Single replacements in a nanobody designed against a DUF1318 protein

The target was a DUF1318 domain-containing protein from Enterobacterales.

Target sequence: MKIQLAVILVALSLFSGNGWALTLNEARTQGRVGETLNGYLVALQTDAETQALVSEINKARSASYQQLAESNNIPPDEVAKMAGQKLVARAKPGEYVQGINGKWLRK

Starting nanobody, numbered sequentially along the chain: QLQLVESGGGLVQAGGSLRLSCTASGSTDFMGWFRQGPGKEREFVASIDLSGGNTYYVDSVKGRFTISRDNAKNTLYLQMNSLKSEDTAVYYCAAMDDPDVAISGHWGKGTRVTVSS

Modelled complex:
């Protein structure tokens, strides 16, 4: 999956406080976020940039889960469970996931 | 368009076994099973990744149900053992295609399993 340069271009167009926006893939690689079995991302660091990314991603995921839930007559939490298991299963070495016992595991 | 077709449902006595199959019309990555019992909402049951190395089960079926796949046949299986009346449901095959942000999925039309006492 790609998180693309569009975020960076918006930041550059403003000229002030310019910097590279944190991508989901960067946050995973740097150990700043982790995947849960309930389908939502968790911030593992407390800085504002990490928390903003997590909020943005979870908002998009929640909307997707709701749409799939309505289209298939499934509770949103049940859709999110399967999504969470997919996200945990495909995490790359070095990325953080939540195990069945609720504890964090570095793949 | 991905099509998922379930088969293998039927009537079985409590304590018995049944094997469900789901044939996909194309390549799939992450697959799983949902079910809907009488008067209940659809619920997740089990899932499996492409390699077969990562499987997940809800607690109510753990130890009794086994999910597996045959990638050469584009087929997903659910082996159901020690069946109970509460396992009575329409069972739906599912696949999730999209990545981390905008997740999409597909469900089949289902196959009915009835567990009699």
């Amino acid at each position: 999956m790609k998180i693309q340069l569009a975020v960076i271009l918006v930041a550059l167009s403003l000229f002030s406080g310019n910097g590279w926006a944190l991508t989901l893939n960067e946050a995973r690689t740097q150990g700043r976020v982790g995947e849960t079995l309930n389908g939502y991302l968790v911030a593992l660091q407390t800085d504002a940039e990490t928390q903003a990314l997590v909020s943005e991603i979870n908002k998009a995921r929640s909307a997707s889960y709701q749409q799939l839930a309505e289209s298939n007559n499934i509770p949103p939490d049940e859709v999110a469970k399967m999504a969470g298991q997919k996200l945990v299963a495909r995490a790359k070495p070095g990325e953080y996931v939540q195990g069945i016992n609720g504890k964090w595991l570095r793949k | 368009q991905l099509q998922l077709v379930e088969s293998g449902g039927g009537l079985v006595q409590a304590g018995g076994s049944l094997r469900l199959s789901c044939t996909a019309s194309g390549s799939t990555d992450f697959m799983g099973w949902f079910r809907q019992g009488p008067g209940k909402e659809r619920e997740f049951v089990a899932s499996i990744d492409l390699s077969g190395g990562n499987t997940y089960y809800v607690d109510s079926v753990k130890g009794r149900f086994t999910i597996s796949r045959d990638n050469a046949k584009n087929t997903l299986y659910l082996q159901m053992n020690s069946l109970k009346s509460e396992d009575t449901a329409v069972y739906y095959c599912a696949a999730m295609d999209d990545p981390d942000v905008a997740i999409s999925g597909h469900w089949g039309k289902g196959t009915r399993v009835t567990v009699s006492s």

All structures and changes in binding were predicted by computation, and none was checked by experiment.

The first mutant, Y to F at position 56 just after CDR2, was predicted to improve binding relative to the starting design. Tyrosine had rested against target Q85, whereas phenylalanine also reached target L37 and A89. A ring without the hydroxyl probably suited these nonpolar neighbours better. This mutant became the incumbent.

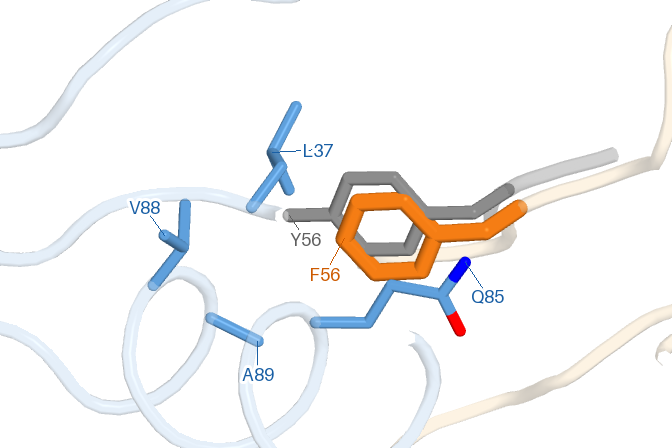
Y to F at position 56, with the old side chain gray, the new one orange and target L37, Q85, V88 and A89 blue. Each close-up shows one of several predicted models, with close polar atoms joined by dashes; a bond that most other predictions lack is treated as absent in the text.

Judged against the incumbent, A to P at position 102 in CDR3 conferred improved predicted binding. Both residues only grazed target S64, so proline may have acted by stiffening the loop. Binder D98 exchanged its salt bridge to target R90 for backbone hydrogen bonds with K86 and R90. Binder D100 gained contact with target L87, while binder I103 left target A83. The replacement was kept.

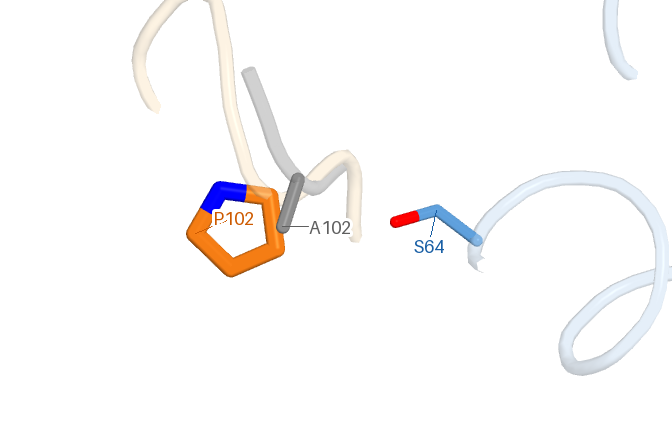
A to P at position 102, beside target S64.

As a result of F to Y at position 30 in CDR1, predicted affinity decreased. Both rings lay against target M82, Q85 and K86, so the contacts did not explain the loss, although partly burying a hydroxyl may have been costly. The binder retained F30.

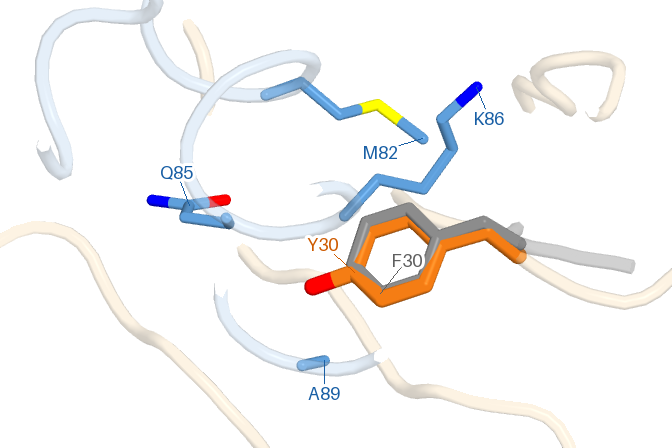
F to Y at position 30, with target M82, Q85, K86 and A89.

Binding was modelled for N to I at position 54 in CDR2, which hurt it. Contact with target A89 persisted, but binder D98 lost its backbone hydrogen bond to target R90, and binder D100 left target L24 and L87. How the effect reached CDR3 was unclear, and the incumbent stood.

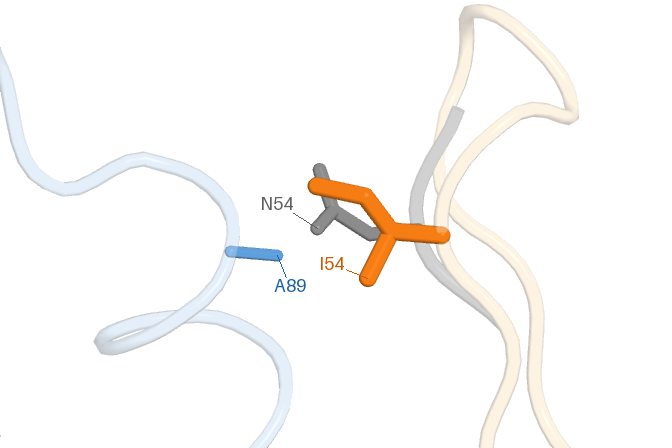
N to I at position 54, beside target A89.

Replacement of D with V at position 49 in CDR2 greatly weakened predicted binding. Aspartate had only brushed target A89, and the mutant could not be placed reliably on the target. The aspartate, which was retained, may have supported the shape of its own loop.

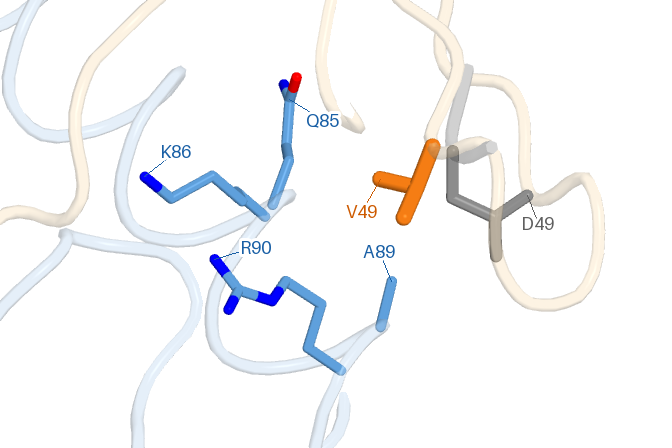
D to V at position 49, with target Q85, K86, A89 and R90.

Computed binding strength for F to S at position 56 seemed far lower than for the incumbent. Phenylalanine had leaned on target Q85, and serine gave no dependable model of the complex. A small polar side chain presumably could not replace the ring's broad surface, and F56 stayed in the binder.

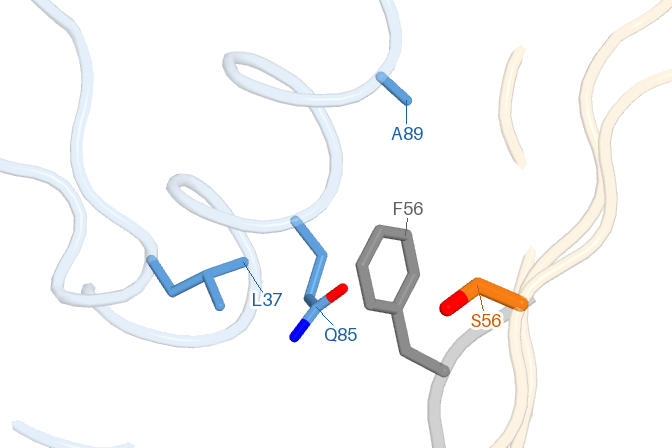
F to S at position 56, with target L37, Q85 and A89.

The predicted effect of D to G at position 100 in CDR3 was to reduce binding sharply. Aspartate had formed a salt bridge with target R28 and contacted L24 and L87, despite the like charge of nearby target E35. The mutant's binding mode was uncertain, but losing the charge pair and loosening the loop were plausible causes. It was discarded.

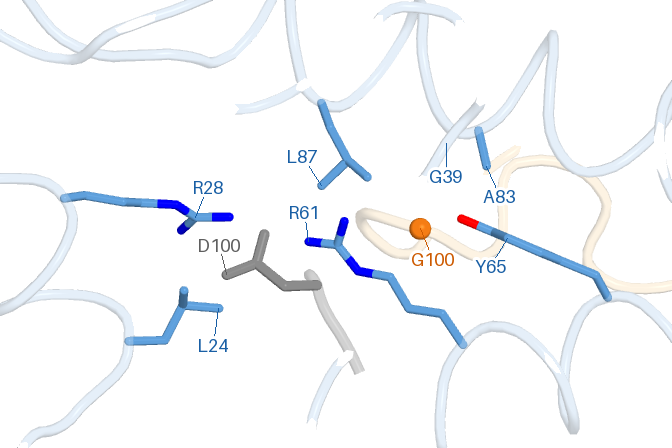
D to G at position 100, laid onto the earlier design's pose, with target residues including L24, R28, R61 and L87.

Compared with the incumbent, I to M at position 103 in CDR3 conferred greatly diminished predicted binding. Isoleucine had lain against target S64 and Y65, with a backbone hydrogen bond to S64, whereas methionine met L68 instead. Binder F34, R42 and D98 lost interactions with target I74, N72 and K86, respectively. Gains elsewhere, including a salt bridge from binder D98 to target R90, apparently did not compensate, and the replacement was dropped.

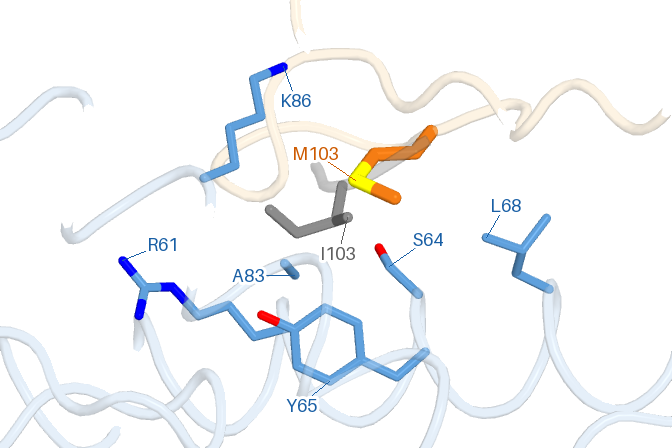
I to M at position 103, with target residues including S64, Y65 and L68.

With I to T at position 103, modelled affinity fell. Threonine lost the interactions with target S64 and Y65 and scarcely reached L68, while binder D98 and D100 also shed contacts. Threonine branches like isoleucine but was probably too small and polar here. The incumbent was unchanged.

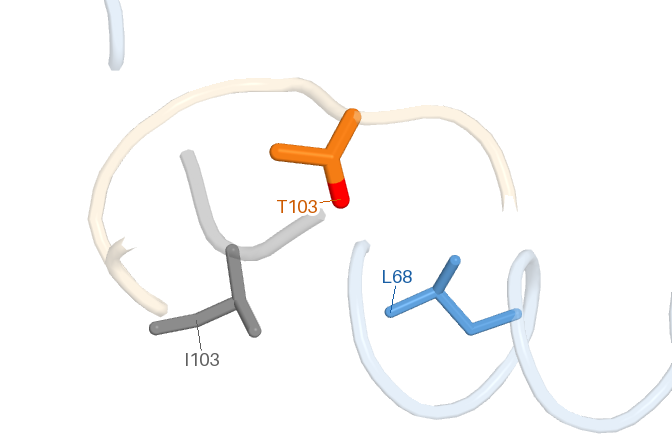
I to T at position 103, with the old binder laid onto the new pose, near target L68.

Binding was computed for S to L at position 47, just before CDR2, and suffered badly. Serine had hydrogen-bonded to target Q85, and no trustworthy arrangement emerged for the mutant. Leucine lacked the hydroxyl and may also have crowded the site, so serine remained.

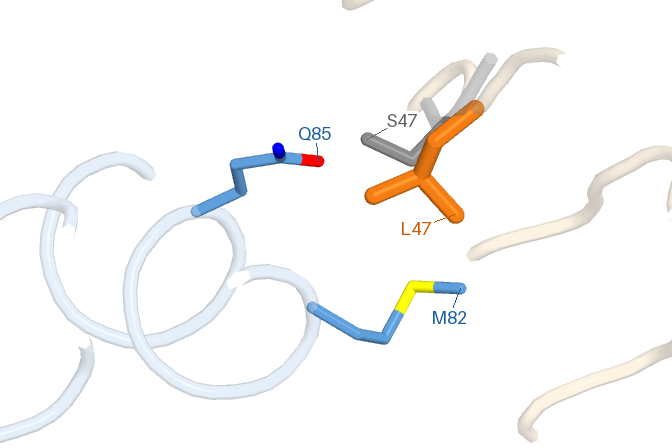
S to L at position 47, with target M82 and Q85.

Replacement of P with A at position 99 in CDR3 strengthened predicted binding. The backbone hydrogen bond from this position to target K86 survived, although that from binder D98 was lost. Binder D97 gained a salt bridge with target K86, and binder D100 settled against target R28. A less constrained backbone may have let these aspartates fit their basic partners better. This mutant became the incumbent.

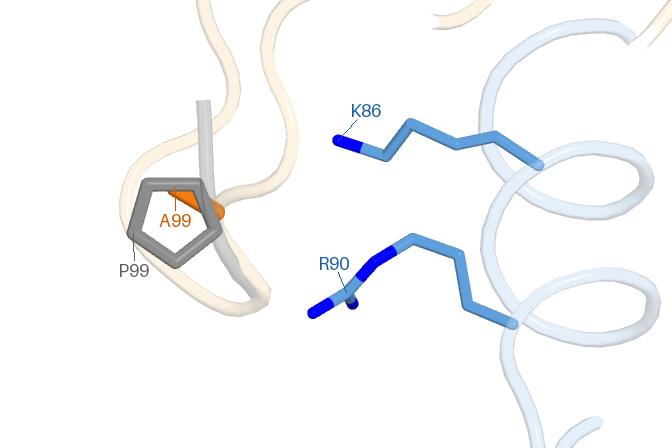
P to A at position 99, with target K86 and R90.

Predicted binding for G to D at position 105 in CDR3 appeared far weaker than for the incumbent. Glycine had made only glancing contact with target L68, and the mutant's position was unresolved. A charged side chain may have fitted poorly beside that leucine or distorted the loop. Glycine was kept.

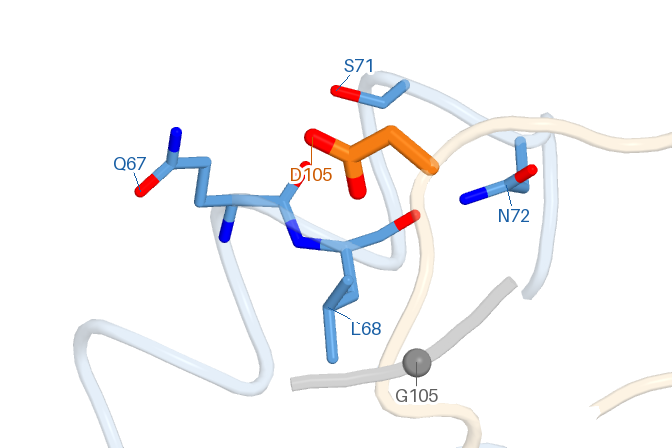
G to D at position 105, laid onto the earlier design's pose, with target Q67, L68, S71 and N72.

What I to L at position 103 did to predicted binding was reduce it. Leucine gave up the backbone hydrogen bond to target S64 and the contact with Y65, only skimming L68, although binder P102 picked up a backbone bond to S64. As with methionine and threonine, the result suggested that isoleucine's shape and nonpolar bulk mattered together. The incumbent stood.

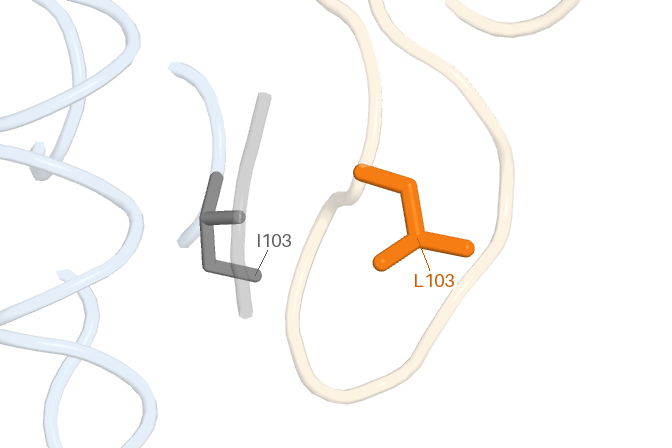
I to L at position 103, with the old binder laid onto the new pose and no target residue close enough to draw.

Against the incumbent, F to P at position 56 conferred much poorer modelled binding. Phenylalanine had covered target Q85 and A89, whereas proline hardly reached Q85. Binder S47 lost its hydrogen bond to target Q85, and binder F34 and F44 lost interactions with target E78. Proline removed the ring, as serine had, and probably disturbed the strand too. It was not adopted.

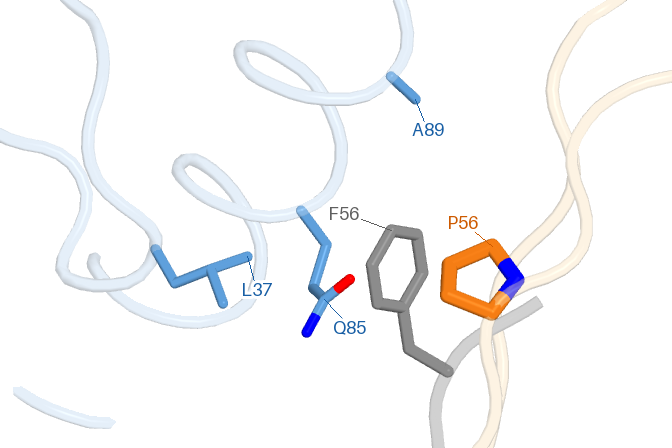
F to P at position 56, with target L37, Q85 and A89.

After D to E at position 97 in CDR3, predicted affinity roughly held. Glutamate kept the backbone hydrogen bond to target K86 but lost the salt bridge. Among other shifts, a new salt bridge from binder D98 to target R90 may have offset this. The binder retained D97.

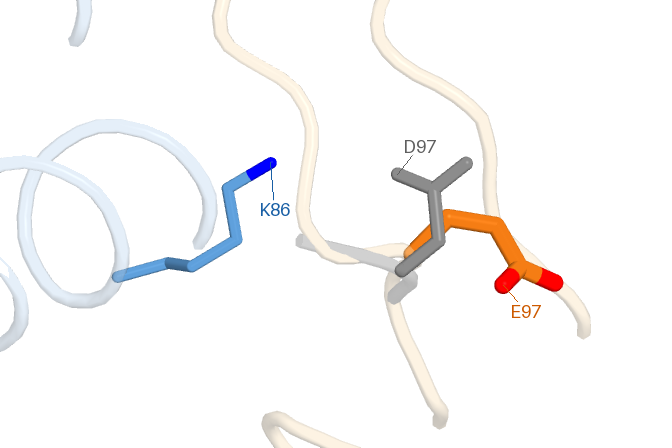
D to E at position 97, beside target K86.

Binding was modelled for D to E at position 98, which neither clearly helped nor hurt. Either residue lay against target R90 and made a backbone hydrogen bond with it. Binder D29 gained a salt bridge to target R90, while those from binder D97 to K86 and binder D100 to R90 lapsed. The incumbent was retained.

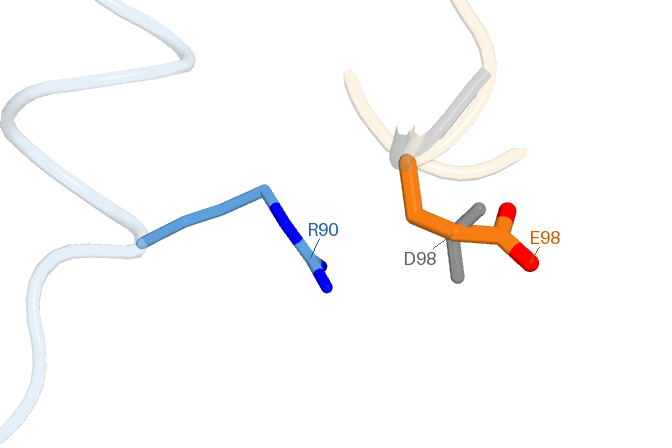
D to E at position 98, beside target R90.

The best design combined Y to F at position 56, P to A at position 99 and A to P at position 102. It was predicted to bind far better than the start, with a confidently modelled interface.

Final sequence: QLQLVESGGGLVQAGGSLRLSCTASGSTDFMGWFRQGPGKEREFVASIDLSGGNTFYVDSVKGRFTISRDNAKNTLYLQMNSLKSEDTAVYYCAAMDDADVPISGHWGKGTRVTVSS

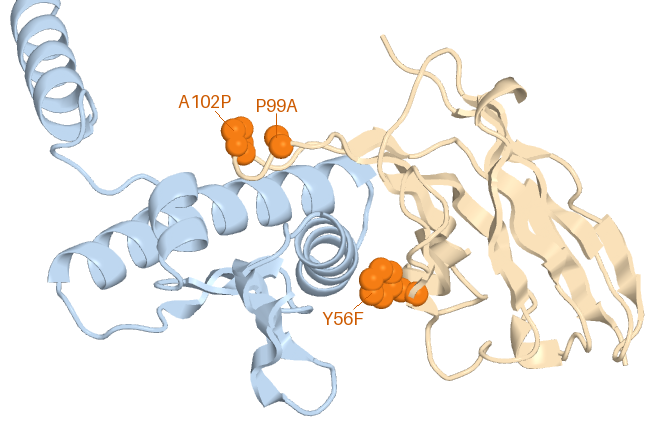
The final complex, with the target pale blue, the binder pale orange and side chains differing from the start as orange spheres.

Overall, the predictions favored nonpolar cover for the target's helices, with binder F30, F34, A94 and M96 around target M82, binder W107 against target L68, I74 and V79, and binder F56 over target Q85 and A89. They also favored a small hydrogen-bonding side chain at binder position 47 and an acidic CDR3 facing target R28, K86 and R90. In that loop, D100 appeared important, positions 97 and 98 each tolerated glutamate, and alanine at 99, proline at 102 and isoleucine at 103 were preferred. The predictions disfavored ring hydroxyls at binder positions 30 and 56, loss of the ring at 56, branched hydrophobic residues at 47, 49 and 54, and aspartate in place of glycine at 105.